The binder covers a mostly helical patch on an RNA polymerase sigma-70 region 4 domain-containing protein from a Thermoleophilaceae bacterium. Small alanines lie there among long, charged side chains, and a loop adds an arginine. The binder is a 118-residue nanobody, numbered sequentially along its chain rather than by an antibody scheme. Every structure and effect described here is computed, and nothing has been measured.

Target sequence: MCQIHIVLAPMSGPTRPLPITEPRKLTAALERLDERERRVLELRYGLRGERQHVLAEVGRALGVSRERARQLETRALAKLDAHSQPKPP

Starting nanobody: QVQLVESGGGLVQPGGSLRLSCVASGFTDGDYFDNWFRQAPGKEREFVAGVFDDDDDTYYADSVKGRFTVSRDDAKNTVYLQMNSLKPEDTGVYYCKRLDLDSFPDLWGQGTQVTVSS

Backbone model:
Amino acid sequence: MCQIHIVLAPMSGPTRPLPITEPRKLTAALERLDERERRVLELRYGLRGERQHVLAEVGRALGVSRERARQLETRALAKLDAHSQPKPP
Amino acid sequence: QVQLVESGGGLVQPGGSLRLSCVASGFTDGDYFDNWFRQAPGKEREFVAGVFDDDDDTYYADSVKGRFTVSRDDAKNTVYLQMNSLKPEDTGVYYCKRLDLDSFPDLWGQGTQVTVSS
Repeated sequence: MCQIHIVLAPMSGPTRPLPITEPRKLTAALERLDERERRVLELRYGLRGERQHVLAEVGRALGVSRERARQLETRALAKLDAHSQPKPP
Repeated sequence: QVQLVESGGGLVQPGGSLRLSCVASGFTDGDYFDNWFRQAPGKEREFVAGVFDDDDDTYYADSVKGRFTVSRDDAKNTVYLQMNSLKPEDTGVYYCKRLDLDSFPDLWGQGTQVTVSS
């Protein structure tokens, strides 16, 4: 009973935290992405008034496959990560 | 063992050009995002440019757009940074970084010094 509810809700969210958490830096970094990359993160992470979407929903919203949505998410995160550093040696 | 080795740094006058190389060795086949970063004395390390290895798509910091070009040569396992119209503000140590897109560990090179001075 209880296990079914748990599996349906939380297991579908994004598995990686955003590399940037400060709101002004996040906003600036999102604006540097192309439109599809920005939209993928907005839907996936529930940003700018969106609810969180599973990858299949993101794919439908963008007119791409679930796997393409996953690839776009990964690329968008990599670009945000580049803006989040420096990393000490 | 995996390794990134940068080369091609040097002293150049303003308006000059340099080409940096980053040779990657020991990596398995994978999905990588290869980056250049730079660090001026007393400043934080900053992103310069990057290239995705599956389709060669590029991404640049605003401060270098139109002046720098990042590229790859798969046959040589090498990432290049062509730097044109160099300014004193471009002075710093340039680092190559490889990000594994599947597992997100990254590896950094040791850096190569670029000095733009009259």

At the start, the binder's CDR2 loop meets target Arg75, Lys79 and His83, while CDR3 reaches Arg16, Thr74, Leu77 and Asp81. All three CDRs touch target Ala78, and the framework covers Ala82. Each mutant is built on the running best, initially this design, and compared with it. Substitutions are always in the binder.

## Mutant 1

Q: What does Phe52→Leu/Leu101→Lys do? In CDR2, Phe52 rests against target Arg75, Ala78 and Lys79, while Leu101 in CDR3 touches Thr74.

A: The pair is predicted to weaken binding greatly and is dropped. The mutant has no reliable placement on the target. Leucine may cover less surface than the ring, or lysine may be unwelcome near target Arg16.

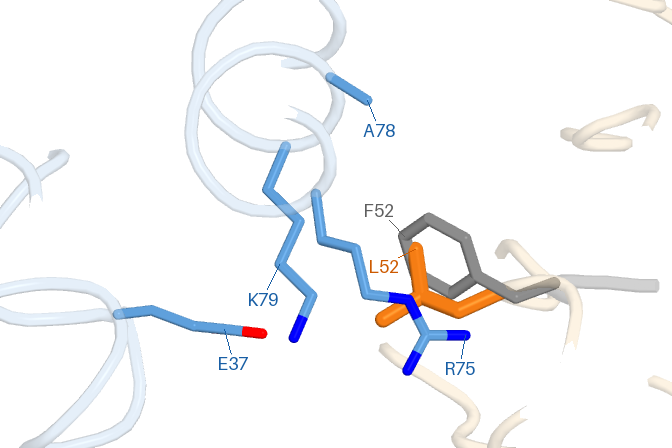
Phe52→Leu on the earlier pose, near target Arg75, Ala78 and Lys79, with the old side chain gray, the new one orange and target residues blue. Throughout, dashed lines are the polar contacts of just the one model drawn; the text counts only contacts that most of the models share.

## Mutant 2

Q: How does Phe52→Gln/Asp55→Trp fare? It replaces the same ring and a CDR2 aspartate that forms a salt bridge with target Arg75.

A: It scores far below the running best. Its position is too uncertain to read contacts from, but giving up both a nonpolar surface and a charge pair could explain the loss.

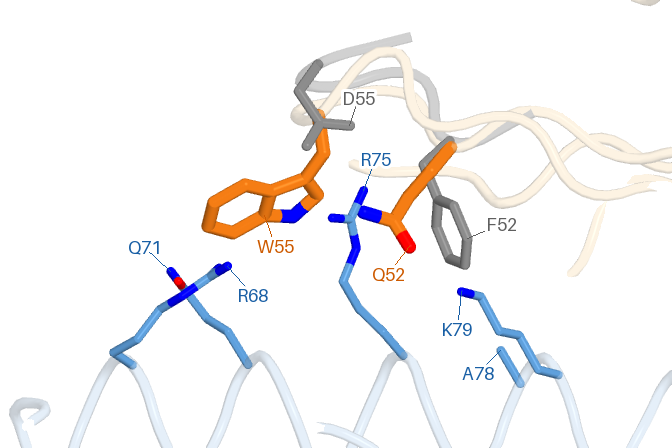
Phe52→Gln/Asp55→Trp on the earlier pose, with target Arg75, Ala78 and Lys79.

## Mutant 3

Q: What about Phe52→Asp/Tyr59→Gly? Besides the ring over target Ala78, this changes CDR2's Tyr59, which lies against Lys79 and His83 and hydrogen-bonds to the histidine.

A: The predicted effect is strongly negative, and no dependable pose emerges. Aspartate might seem suited to the basic neighbors, but removing two aromatic side chains probably strips away much of CDR2's contact surface.

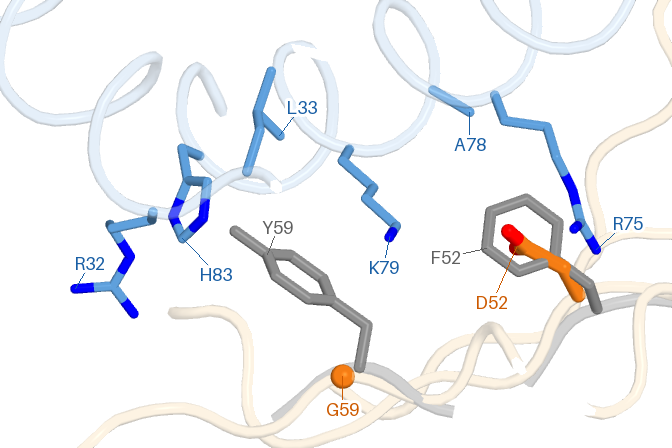
Phe52→Asp/Tyr59→Gly on the earlier pose, with target Arg75, Ala78, Lys79 and His83.

## Mutant 4

Q: What follows from Phe52→Tyr/Phe104→Asp? Both old rings touch target Ala78, and Phe104 in CDR3 also contacts Arg16 and Leu77.

A: This mutant is predicted to bind much worse, with its placement unresolved. Tyrosine adds only a hydroxyl, whereas aspartate would put a charge against nonpolar Leu77 and Ala78. The latter looks harsher, though the two effects cannot be separated.

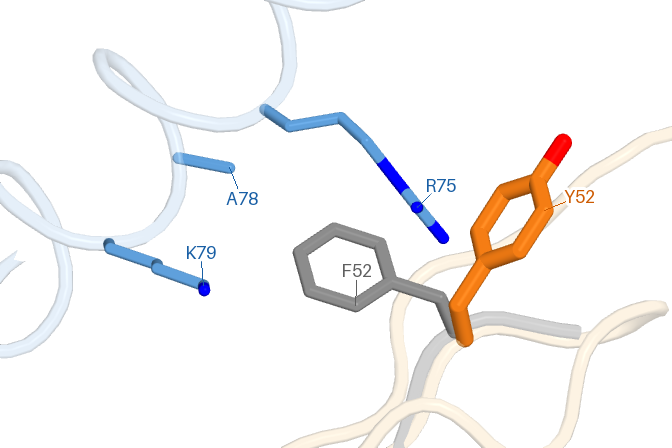
Phe52→Tyr on the earlier pose, beside target Arg75, Ala78 and Lys79.

## Mutant 5

Q: How does Phe52→Trp/Asp55→Glu compare? It enlarges the ring over target Ala78 and lengthens the acid paired with Arg75.

A: It underperforms badly in silico, so the starting design remains the running best. No trustworthy pose is available. Both substitutions preserve chemical character, which suggests that size or reach matters at one or both positions.

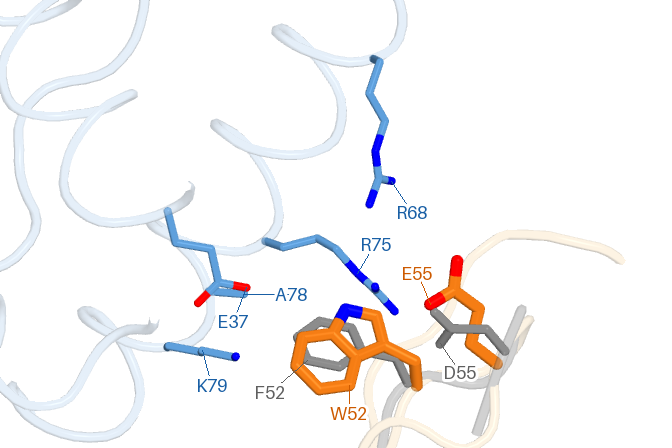
Phe52→Trp/Asp55→Glu on the earlier pose, with target Arg75, Ala78 and Lys79.

## Mutant 6

Q: What does Asp54→Gln/Asp57→Glu do? In CDR2, Asp54 has a salt bridge to target Arg75, while Asp57 only grazes Arg75 and Lys79.

A: The pair is predicted to strengthen binding, and this mutant becomes the running best. Gln54 just brushes Arg75, but Glu57 forms salt bridges with both Arg75 and Lys79, despite approaching the target's like-charged Glu37. Its extra methylene plausibly supplies the reach, although neither substitution is tested alone.

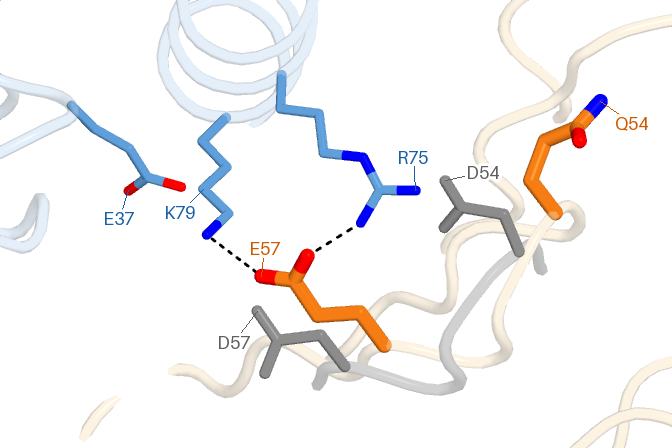
Asp54→Gln/Asp57→Glu with target Glu37, Arg75 and Lys79.

## Mutant 7

Q: How does Glu57→Ser/Phe104→Trp fare? Glu57 bridges target Arg75 and Lys79 close to Glu37, and Phe104 lies against Arg16, Leu77 and Ala78.

A: Predicted binding is about the same, and neither substitution is kept. Ser57 trades the salt bridges for a hydrogen bond to Arg75 and avoids the repulsion from Glu37. Trp104 retains the old contacts and adds Asp81. Gains and losses may cancel, or both substitutions may be nearly neutral.

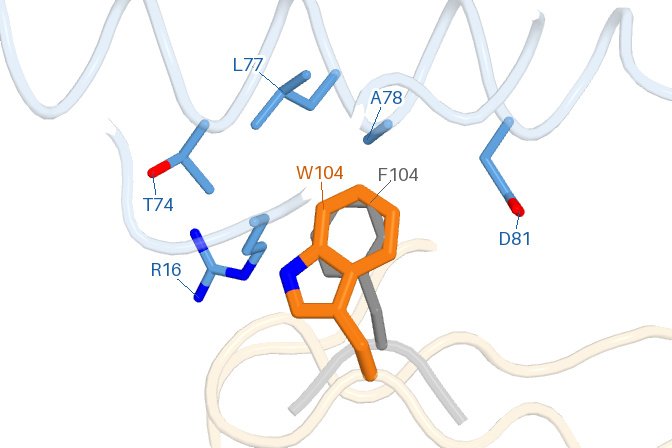
Phe104→Trp among target Arg16, Leu77, Ala78 and Asp81.

## Mutant 8

Q: What about Phe33→Val/Leu101→Phe? Phe33 in CDR1 touches target Ala78, while Leu101 contacts Thr74 and, in the running best, hydrogen-bonds to Arg16 through its backbone.

A: The mutant scores below the running best and is set aside. Val33 still meets Ala78, and Phe101 contacts Arg16, Thr74 and Leu77 without that hydrogen bond.

The binder also shifts. Its Asp31 and Asp106 gain salt bridges to target Arg70 and Arg16, respectively. Its Glu57 moves away from Glu37 and loses the bridge to Lys79, and Tyr59 loses its hydrogen bond to His83. The new contacts apparently fail to repay the disturbance to CDR2.

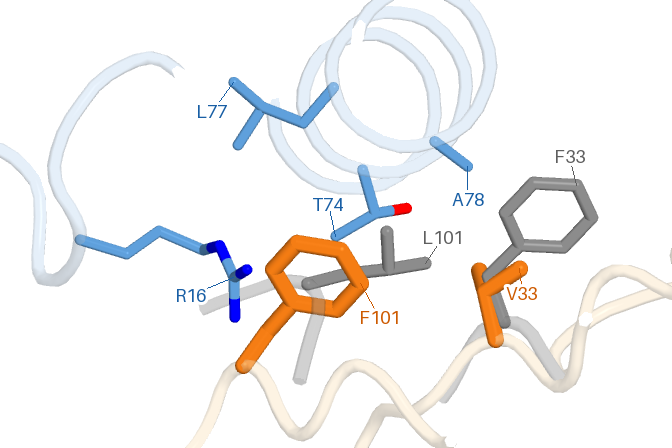
Phe33→Val/Leu101→Phe, with the old binder laid onto the new pose, near target Arg16, Thr74, Leu77 and Ala78.

## Mutant 9

Q: What comes of Asp55→Ser/Leu99→Tyr? Asp55 pairs with target Arg75, and Leu99 in CDR3 sits against Ala78 and Asp81.

A: Binding is predicted to weaken sharply, and the model cannot settle on a pose. Serine cannot make a salt bridge, and tyrosine may be too bulky for the leucine's space.

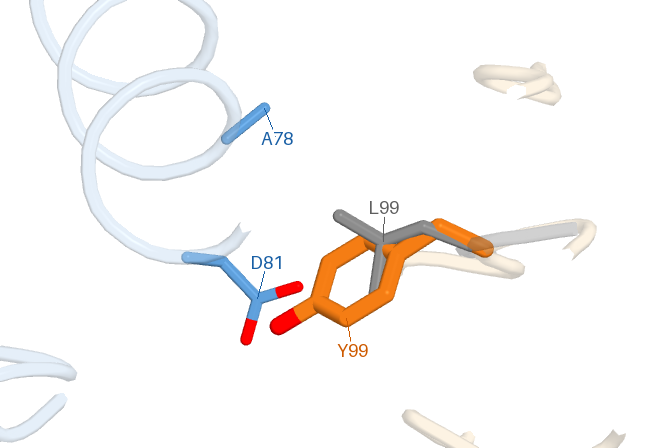
Leu99→Tyr on the earlier pose, beside target Ala78 and Asp81.

## Mutant 10

Q: How does Phe52→Tyr/Tyr59→His compare? The old rings share target Lys79, with Phe52 also covering Arg75 and Ala78, and Tyr59 bonding to His83.

A: It falls far below the running best in silico, with no reliable pose. Both positions stay aromatic, so a ring alone seems insufficient. The added hydroxyl may fit poorly, or the shorter histidine may miss His83.

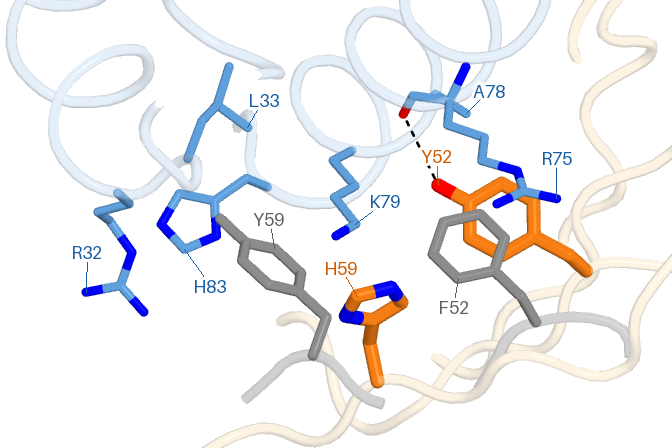
Phe52→Tyr/Tyr59→His with target Arg75, Ala78, Lys79 and His83.

## Mutant 11

Q: What does Phe52→Asp/Asp102→Tyr do? Phe52 covers target Arg75, Ala78 and Lys79, and the backbone of Asp102 in CDR3 hydrogen-bonds to Arg16.

A: The predicted effect is heavily negative, and the binder's placement is uncertain. A backbone bond can in principle survive a side-chain swap, so suspicion falls on the lost ring, though removing an acid near Arg16 could also contribute.

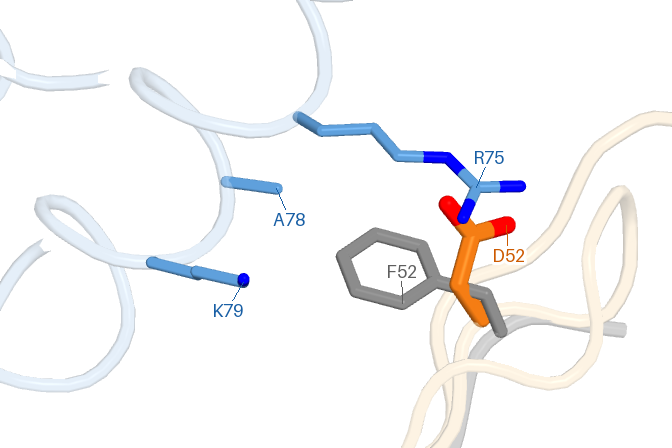
Phe52→Asp on the earlier pose, with target Arg75, Ala78 and Lys79.

## Mutant 12

Q: What about Phe33→Met/Asp55→Gln? These positions supply a contact with target Ala78 and a salt bridge to Arg75, respectively.

A: The mutant is predicted to bind far worse. Met33 still lies against Ala78, while Gln55 makes only a glancing contact with Arg75. The missing salt bridge is the visible loss, but methionine may also be a poor stand-in for the rigid ring.

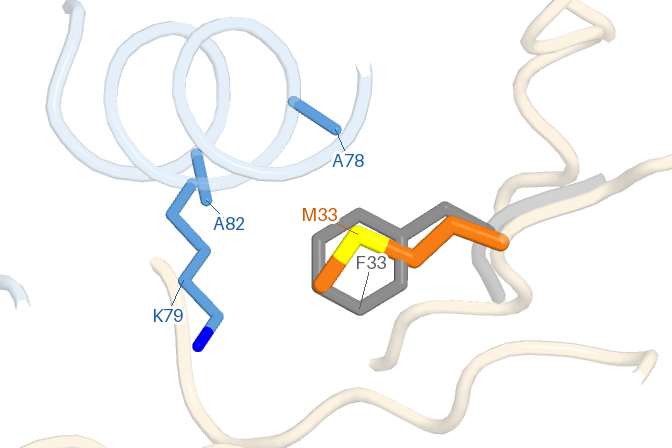
Phe33→Met near target Ala78, Lys79 and Ala82.

## Mutant 13

Q: How does Phe33→Glu/Leu101→Met fare? Phe33 meets target Ala78, and Leu101 touches Thr74 while its backbone bonds to Arg16.

A: It underperforms by a wide margin in silico and yields no credible pose. Methionine is a mild replacement for leucine, so a charge against Ala78's methyl group seems the likelier problem.

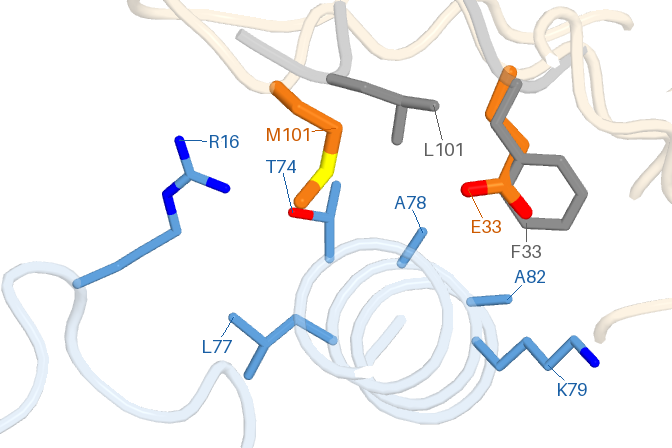
Phe33→Glu/Leu101→Met on the earlier pose, with target Arg16, Thr74, Leu77 and Ala78.

## Mutant 14

Q: What follows from Ser103→Asp/Pro105→Glu? In CDR3, Ser103 only skims target Arg16, and Pro105 has no lasting contact with the target.

A: This mutant outperforms the running best in silico and takes its place. Asp103 still only skims Arg16, and Glu105 finds no stable partner, so direct contacts do not explain the gain. Longer-range attraction to the arginine or a change in loop flexibility might.

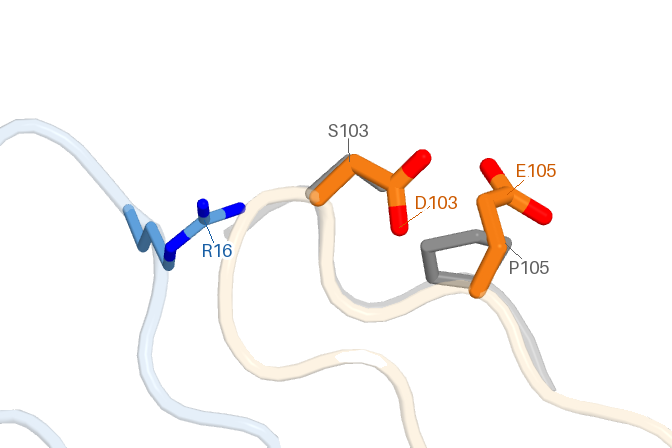
Ser103→Asp/Pro105→Glu with target Arg16.

## Mutant 15

Q: How does Phe33→Val/Leu99→Tyr compare? Both old side chains rest against target Ala78.

A: It scores far below the running best. Val33 hardly reaches Ala78, and Tyr99 instead hydrogen-bonds to Arg16. The binder's Phe47 gains a contact with target His83, but Phe52 leaves Ala78 and Tyr59 loses both its packing and its hydrogen bond with His83. The nonpolar cluster around Ala78 appears to come apart.

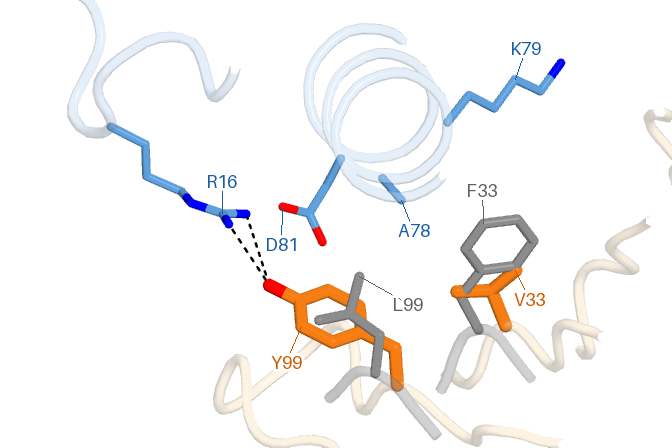
Phe33→Val/Leu99→Tyr with target Arg16, Ala78, Lys79 and Asp81.

## Mutant 16

Q: What does Asp29→Phe/Glu57→Asp do? Asp29 in CDR1 has no persistent target contact, while Glu57 bridges target Arg75 and Lys79 near Glu37.

A: Predicted binding is essentially unchanged, and the running best stays. Phe29 also finds no steady partner. Asp57 pairs with Arg75 alone and is clear of Glu37, so losing one attraction may be offset by losing a repulsion.

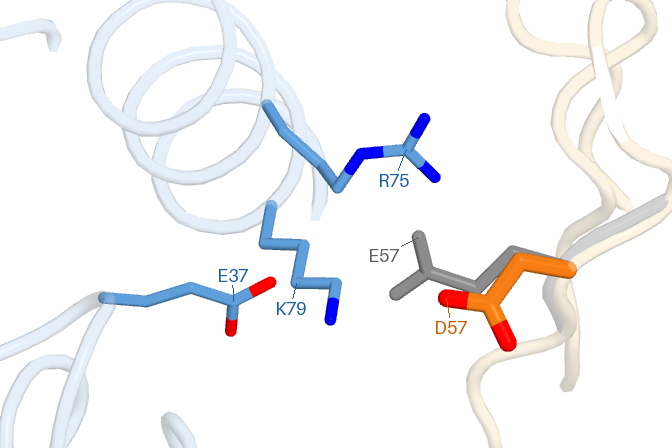
Glu57→Asp with target Glu37, Arg75 and Lys79.

## What the target favors

The overall best is mutant 14, carrying Asp54→Gln/Asp57→Glu/Ser103→Asp/Pro105→Glu. It is predicted to bind far better than the starting design, and its interface is modelled with confidence.

Final nanobody: QVQLVESGGGLVQPGGSLRLSCVASGFTDGDYFDNWFRQAPGKEREFVAGVFDQDDETYYADSVKGRFTVSRDDAKNTVYLQMNSLKPEDTGVYYCKRLDLDDFEDLWGQGTQVTVSS

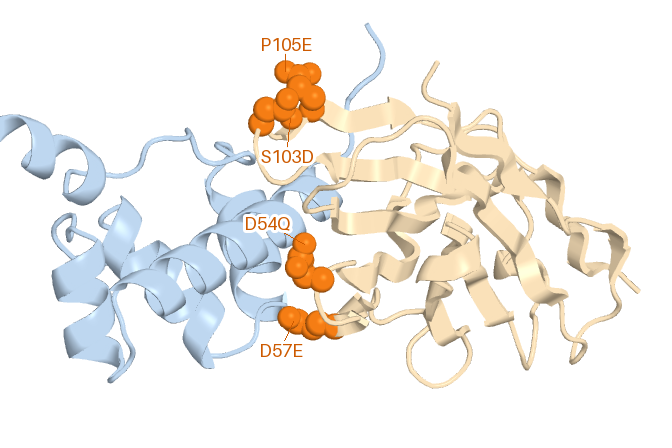
The whole final complex, with the target pale blue, the binder pale orange and side chains that differ from the start as orange spheres.

The predictions favor a nonpolar cluster around target Ala78, made of the binder's Phe33, Phe52, Leu99 and Phe104, with Leu101 against Thr74 and framework Phe37 and Phe47 over Ala82. Tryptophan appears tolerable at binder position 104. Binder Tyr59 provides packing and a hydrogen bond at target His83, and binder Lys97 pairs with target Asp81.

Around this cluster, the predictions favor acids facing the target's basic residues: Asp55 for Arg75, and Glu57 for Arg75 and Lys79. Position 57 looks forgiving, since mutants with serine or aspartate there hold level, and the acid at 54 appears dispensable alongside Glu57. Acids at 103 and 105 are favored together, for reasons that remain unclear.

The predictions argue against replacing the binder's Phe33, Phe52, Asp55, Tyr59, Leu99 or Leu101, as every mutant that does so fares worse, even with similar side chains. Those substitutions all come in pairs, so individual blame is uncertain. Above all, the modelled results warn against putting charge next to target Ala78 or gaining new contacts at the expense of those already around it.